# Minibinder mutations against a Bacillales AraC effector-binding domain-containing protein

Target sequence: MKYRIVEKDAFDVVGIHRDFSLSNGDNMVMIPQMWKEVHENGINDQLFGLNNGEIKGVLGVCVSNEEQQKEQMMTYWIAADYRGQTPEHLSKLTIQAAKWAVFEVVGPMPDAMQKVWKQIYTEWFPSSGYVQSGFIEFEYYTDQDPYSPDCYSEIWIPIK

Starting binder sequence: RDDWYYYKAIRALFRAAYRASKSDDPDVRAKAKEQLERLLKDYKDYLSDDDIEFIEYLLEELF

Backbone model:
């Protein structure tokens, strides 16, 4: 499993977001619907075109702070690393400065991503000496065919 | 290719449950456990054997 450690300053992402309940299976309906909508209405392509930050792709961002955990809520974003005036139909999220473990994922989805997440939780965290920090983590997607054996993606987890 | 979108949702649940399992609040931890148990109950037919094994690992090791 290939990874790197990155110290990154606070940065902004722009995109769409939705809050949902984890207590009733709402995420299993709403997150797939969000992805279908952005592919159908052109926002996914817009986000790839907006990239002017360090991360050149589209991000699937999970936000789950302490208050949200108590309420069984989370926020999901489909966003791009973008510095500038937020387009009127999009929202902005500031991601705080952190140390990040960045895991490389190569291969066809969903299996490649599932395998790396399993390794992260079952092997990497138990042995690394790091613990997950903060309340935001994200997946990074390129514009490659997700079913290609060469499909590249990343997992970004804040650590301490 | 609709399964890829469902797996984004499945992974979002894993990520939220993992974070909630580290909470000092036992009610938060108990609810995270229920969320993973519901995934097995309601979506087992869509999960691979490896996914089921992983969810069972999380349930045993985190809760």
């Amino acid at each position: 499993m290939k990874y790197r450690i990155v110290e990154k300053d606070a940065f902004d992402v722009v995109g769409i977001h939705r809050d949902f309940s984890l207590s009733n299976g709402d995420n299993m309906v709403m997150i797939p619907q969000m992805w279908k909508e952005v592919h159908e209405n052109g926002i996914n392509d817009q986000l790839f075109g907006l990239n002017n930050g360090e991360i050149k792709g589209v991000l699937g961002v999970c936000v789950s702070n302490e208050e949200q955990q108590k309420e069984q809520m989370m926020t999901y974003w489909i966003a791009a690393d973008y510095r500038g005036q937020t387009p009127e139909h999009l929202s902005k999220l500031t991601i705080q400065a952190a140390k990040w473990a960045v895991f490389e994922v190569v291969g066809p989805m969903p299996d490649a991503m599932q395998k790396v997440w399993k390794q992260i939780y079952t092997e990497w965290f138990p042995s690394s000496g790091y613990v997950q920090s903060g309340f935001i983590e994200f997946e990074y997607y390129t514009d490659q065919d997700p079913y290609s054996p060469d499909c590249y993606s990343e997992i970004w987890i804040p650590i301490k | 290719r609709d399964d890829w979108y469902y797996y984004k949702a499945i992974r979002a649940l894993f990520r939220a449950a993992y974070r909630a399992s580290k909470s000092d609040d036992p009610d938060v931890r108990a609810k995270a456990k229920e969320q993973l148990e519901r995934l097995l109950k309601d979506y087992k037919d869509y999960l691979s054997d490896d996914d089921i094994e992983f969810i069972e690992y999380l349930l045993e090791e985190l809760f």

All structures and binding effects here are computed predictions, not laboratory measurements.

## Arg11Lys

Relative to the starting binder, Arg11Lys weakens the predicted association with the target. Arg11, in binder helix 1, lies against target Met113, Gln114, Trp117 and Glu139, hydrogen-bonding to Gln114 and forming a salt bridge with Glu139. Lysine keeps only the Trp117 contact, suggesting that positive charge cannot replace arginine's reach and broad guanidinium group. The starting binder remains the working design.

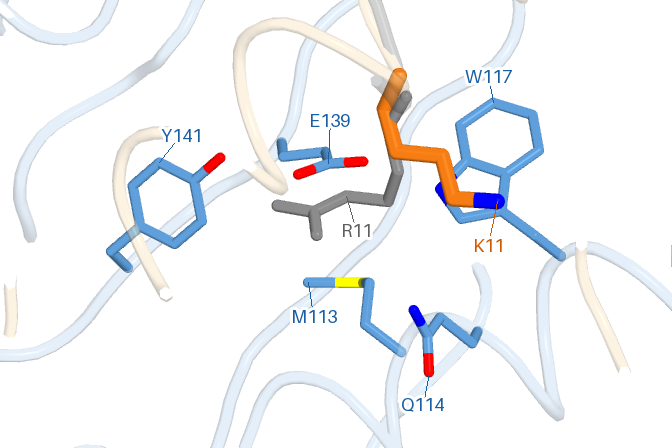
Arg11Lys beside target Gln114, Trp117 and Glu139, with the old side chain gray, the new one orange and target residues blue. In every panel, a dashed line is a polar contact in that particular model; the text goes by what most predictions agree on, which may be fewer bonds.

## Lys8Gln and Arg15Ile

Once Lys8Gln and Arg15Ile are in helix 1, predicted affinity is about the same. Gln8 preserves lysine's hydrogen bond to target Tyr141 and adds one to Trp35. Ile15 gives up arginine's hydrogen bonds and its salt bridges to target Glu137 and Glu139, but still touches Cys62, Trp117 and Glu137. Either packing suffices there or the mutations offset each other. Neither is kept.

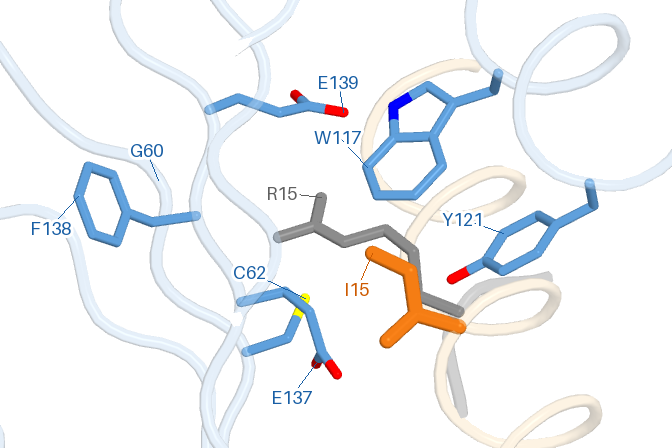
Arg15Ile among target Cys62, Trp117, Glu137 and Glu139.

## Arg19Lys and Ala32Pro

Arg19Lys with Ala32Pro leaves the binder sticking about as tightly as before in the prediction. Lys19, in helix 1, still rests on target Ser64 and Phe135. It trades backbone hydrogen bonds with target Ser133 and Gly134 for one with Phe135 and a salt bridge to Glu137, apparently an even exchange. Position 32, in helix 2, has no lasting target contact either way. The working design stands.

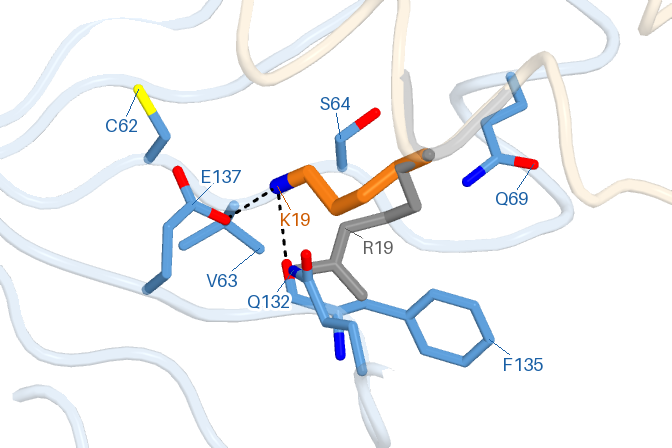
Arg19Lys near target Ser64, Phe135 and Glu137.

## Arg19Ala and Arg38Gln

Predicted affinity for the Arg19Ala and Arg38Gln mutant goes down. Ala19 loses arginine's packing and hydrogen bonds and only grazes target Gln69. In helix 2, Gln38 loses the hydrogen bond to the target's Ser23 backbone. Shortening either side chain could explain the decline, and both mutations are dropped.

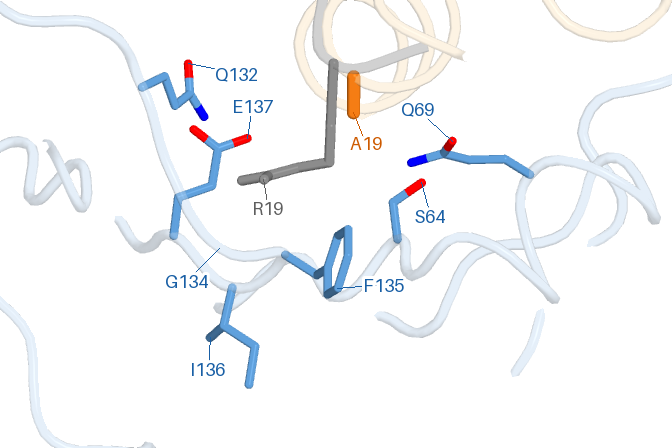
Arg19Ala with target Ser64, Gln69, Gly134 and Phe135.

## Tyr18Lys and Tyr43Val

Bearing Tyr18Lys and Tyr43Val, the binder is predicted to bind with much the same strength. Lys18, in helix 1, stays against target Tyr121 and hydrogen-bonds to Gln132, which tyrosine simply touched. Val43, in helix 2, still meets target Met28. Neither contact seems to need an aromatic ring, but the pair is not adopted.

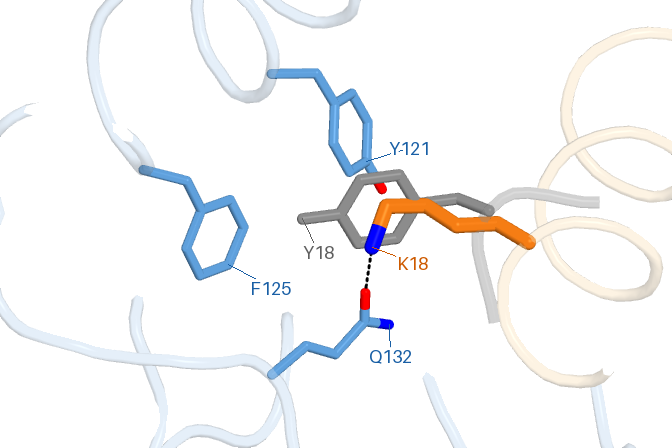
Tyr18Lys next to target Tyr121 and Gln132.

## Tyr5Phe and Ala12Phe

Relative to the working design, Tyr5Phe with Ala12Phe greatly weakens the predicted association. Both sit in helix 1. Phe5 retains packing on target Pro32, Trp35, Lys36 and His39 but lacks the hydroxyl that bonded to His39. Ala12 scarcely reached the target, whereas Phe12 presses on its Cys62, Met74 and Tyr76. Binder Arg11 and Arg15 also lose contacts, so the added bulk may displace the helix. The pair is discarded.

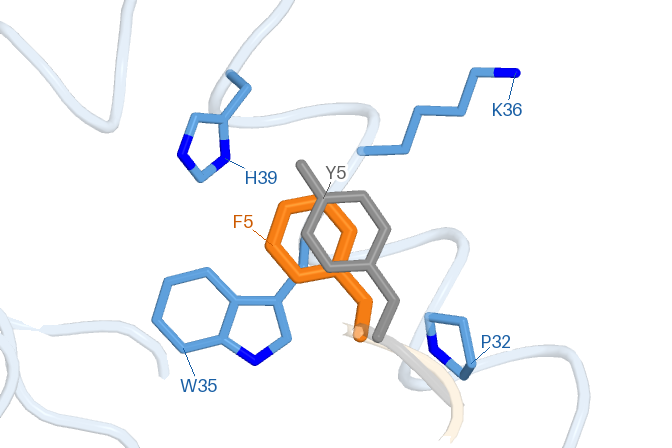
Tyr5Phe against target Pro32, Trp35, Lys36 and His39.

## Phe54Leu

With Phe54Leu in helix 3, predicted affinity is higher. Phenylalanine contacts target Lys118, Tyr121 and Thr122, while leucine exchanges Thr122 for Trp117. Binder Phe14 also reaches target Trp117, and binder Asp50 reaches Gln114. The smaller, branched hydrophobic side chain probably lets the binder settle better against this target helix. This mutant becomes the working design.

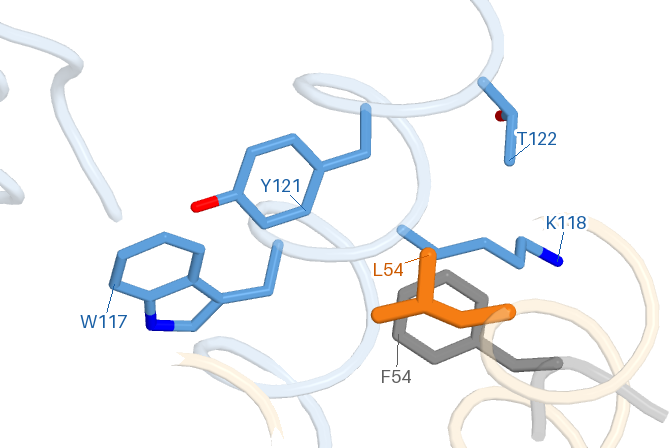
Phe54Leu beside target Trp117, Lys118, Tyr121 and Thr122.

## Ile10Gln and Glu53Asp

Together, Ile10Gln and Glu53Asp make the modelled binder stick less tightly. Gln10, in helix 1, still touches target Met28, and Asp53, in helix 3, keeps the salt bridge to target Lys118. A polar amide may suit methionine less than isoleucine does, and binder Arg11 loses its hydrogen bond to target Gln114, but the cause is unresolved. Neither mutation is retained.

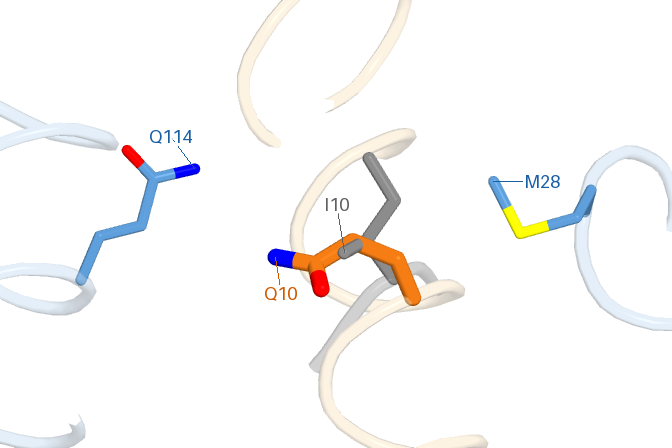
Ile10Gln with target Met28 and Gln114.

## Lys8Gln

Predicted affinity for Lys8Gln alone stays about the same. Like lysine, glutamine lies against target Trp35 and hydrogen-bonds to Tyr141, so the charge appears dispensable. This also suggests that Gln8 was not hiding a large penalty from Arg15Ile earlier. Lys8 stays.

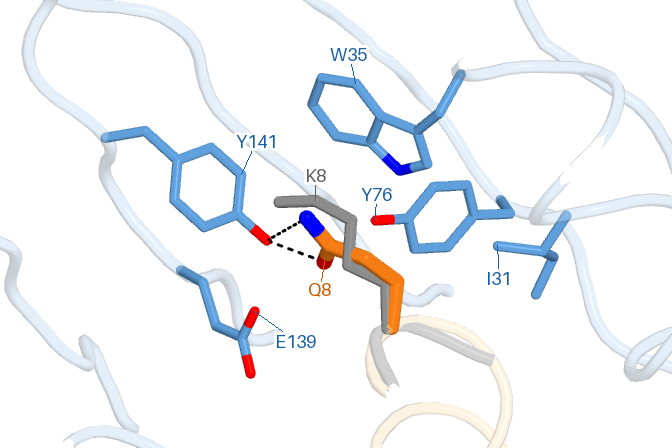
Lys8Gln near target Trp35 and Tyr141.

## Tyr18Phe and Tyr57Asp

Carrying Tyr18Phe and Tyr57Asp, the binder is expected to bind less strongly. Phe18 keeps target Tyr121 but loses Gln132. In helix 3, the short, charged Asp57 abandons the packing that tyrosine made on target Thr122. Either loss could matter, and the working design is unchanged.

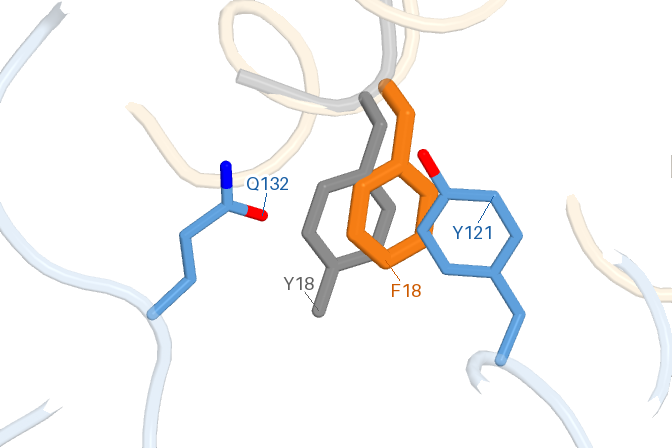
Tyr18Phe beside target Tyr121 and Gln132.

## Tyr5Phe

Relative to the working design, Tyr5Phe alone has little effect on the predicted association and is not kept. Both rings cover target Pro32, Trp35, Lys36 and His39, and in this background tyrosine already lacks the His39 hydrogen bond. The hydroxyl seems optional, which points to Ala12Phe as the likely cause of the earlier large drop.

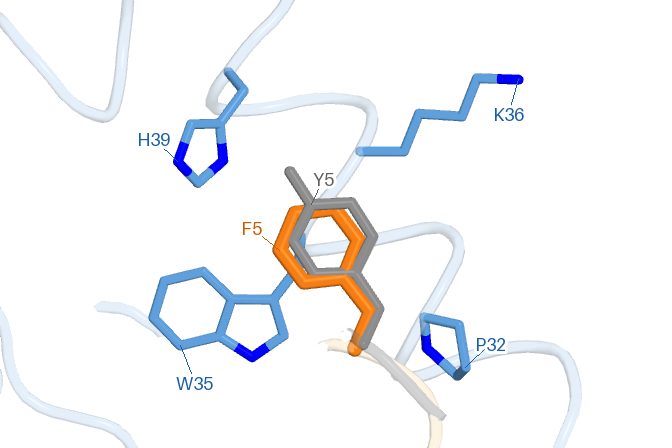
Tyr5Phe among target Pro32, Trp35, Lys36 and His39.

## Leu13Tyr and Phe14Thr

Once helix 1 has Leu13Tyr and Phe14Thr, expected affinity is essentially unchanged. Leu13 touches target Asn27 and Met28, while Tyr13 exchanges Met28 for Leu22 and hydrogen-bonds to its backbone. The smaller Thr14 loses the contact with target Trp117. These changes may cancel or may each be minor, and neither is carried forward.

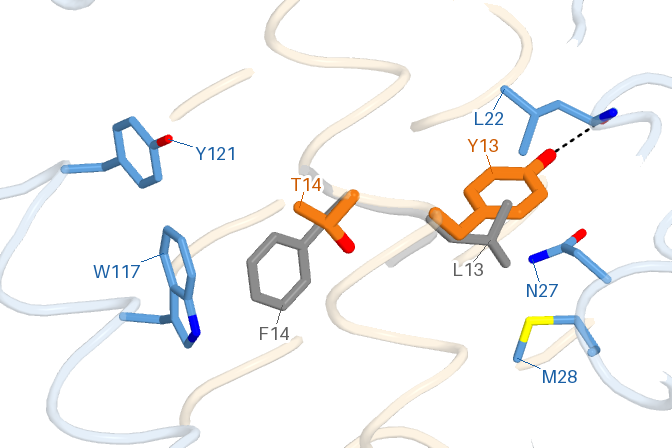
Leu13Tyr and Phe14Thr with target Leu22, Asn27, Met28 and Trp117.

## Tyr18Ile

Tyr18Ile leaves the modelled binder holding on about as before, so Tyr18 stays. Isoleucine keeps target Tyr121 and loses Gln132, just as phenylalanine did. The Gln132 contact therefore looks expendable, making Tyr57Asp the likelier source of that pair's decline, though it was never tried alone.

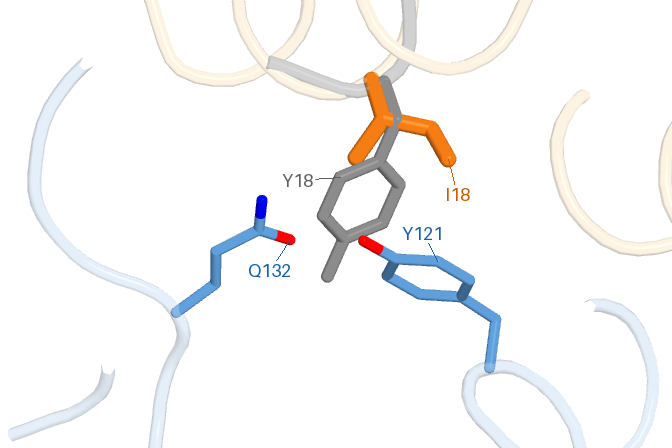
Tyr18Ile next to target Tyr121 and Gln132.

## Arg11Glu

Predicted affinity for the Arg11Glu mutant falls. Glutamate retains only target Trp117 and puts a negative charge near Glu139, where arginine formed a salt bridge. Repulsion probably contributes, but lysine also fell short, so arginine's shape and hydrogen bonding seem to matter too. Arg11 remains.

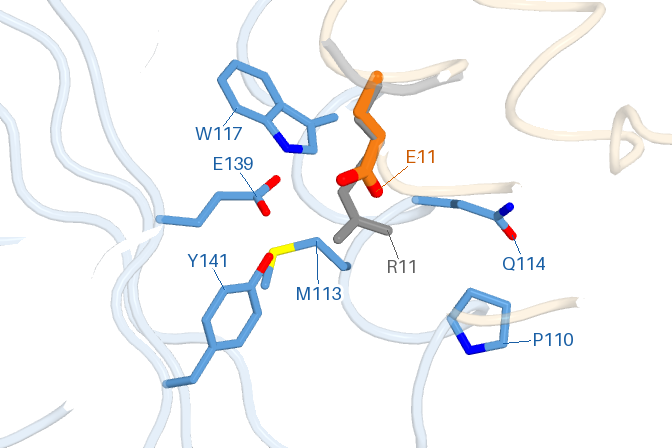
Arg11Glu near target Gln114, Trp117 and Glu139.

## Asp51Glu

Bearing Asp51Glu in helix 3, the binder has roughly unchanged predicted strength. Both acids touch and hydrogen-bond to target Gln114, so the extra length appears tolerated, even though binder Arg11 loses its own contact with Gln114. The mutation is not adopted.

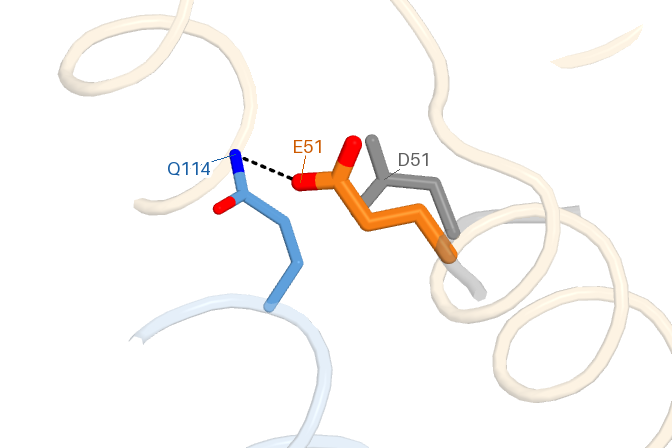
Asp51Glu beside target Gln114.

## Phe14Met

Relative to the working design, Phe14Met hardly alters the computed association. Methionine loses the ring's contact with target Trp117, as threonine did, which suggests that this contact contributes little. Phe14 stays in place.

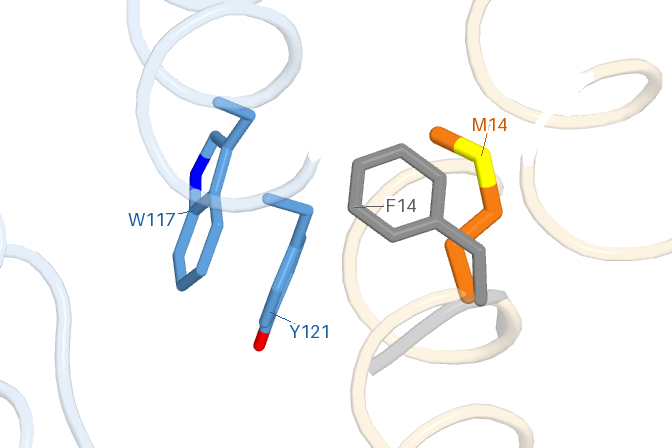
Phe14Met with target Trp117 and Tyr121.

## Tyr7Trp and Gln35Asn

With Tyr7Trp and Gln35Asn in the sequence, predicted affinity is about level. Trp7, in helix 1, keeps target Pro110 but loses Gln114. In helix 2, Gln35 rests on target Leu22, which the shorter Asn35 only brushes. The larger ring and shorter amide bring no evident advantage together, and both are left out.

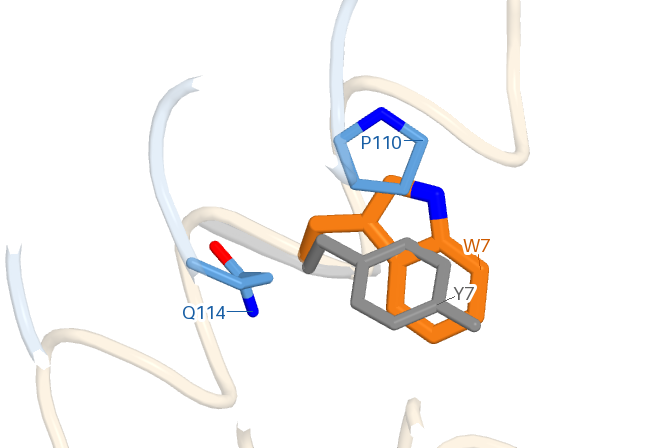
Tyr7Trp near target Pro110 and Gln114.

## Arg19Met and Lys22Gln

Arg19Met with Lys22Gln makes the binder stick more tightly in the prediction. Met19 gives up arginine's backbone hydrogen bonds and target Ser64, instead lying against Cys62, Phe135 and Glu137. Position 22, also in helix 1, has no persistent target contact before or after. A flexible hydrophobic chain plausibly suits the Cys62 and Phe135 surface, although the two mutations were not separated. Both enter the working design.

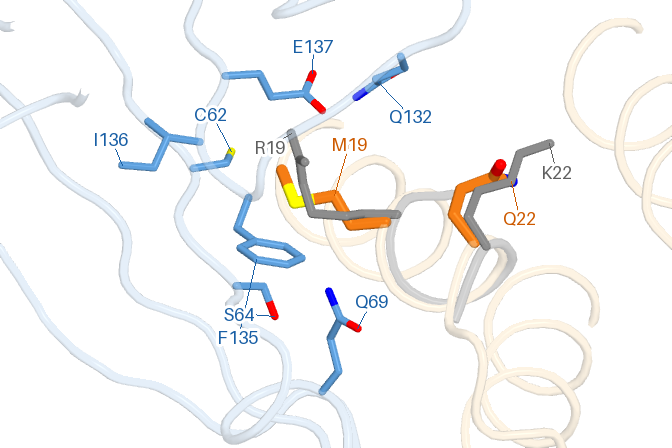
Arg19Met and Lys22Gln with target Cys62, Ser64, Phe135 and Glu137.

## The resulting design

The best design carries Arg19Met, Lys22Gln and Phe54Leu. Its predicted binding is far better than the starting binder's, and its interface is modelled with confidence.

Final binder sequence: RDDWYYYKAIRALFRAAYMASQSDDPDVRAKAKEQLERLLKDYKDYLSDDDIELIEYLLEELF

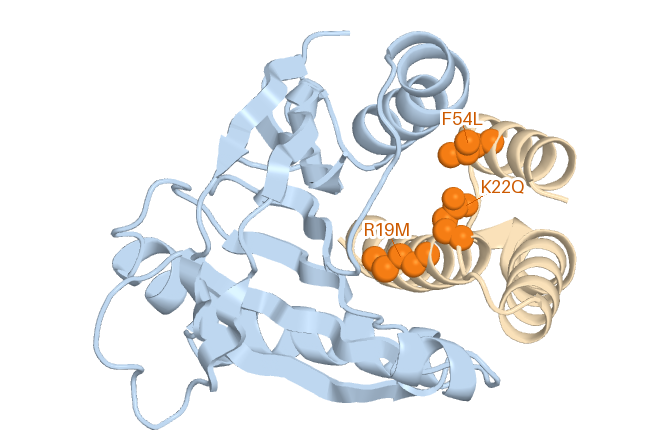
The whole final complex, with the target pale blue, the binder pale orange and the mutated side chains as orange spheres.

## What the predictions favor against this target

Binder helix 1 carries most of the interface. The predictions favor an aromatic ring at position 5 against target Pro32 through His39, and a small residue at position 12 facing target Met74 and Tyr76. Position 19 seems to need a long side chain that reaches target Phe135, with methionine in the best design. Arginine is preferred at position 11, although the contacts explain this only partly: in the final model it touches just target Trp117, while binder Tyr7 hydrogen-bonds to Glu139.

In helix 3, leucine is favored over phenylalanine at position 54, against target Trp117, Lys118 and Tyr121. Tyr57 is probably worth keeping on target Thr122, and acidic residues at binder positions 51 and 53 pair with target Gln114 and Lys118. Binder positions 8, 14 and 18 appear more forgiving.

The predictions argue against lysine or glutamate at position 11 and, by inference, bulk at position 12 and aspartate at position 57. They also disfavor Arg19Ala with Arg38Gln and Ile10Gln with Glu53Asp, without showing which mutation in each pair is responsible.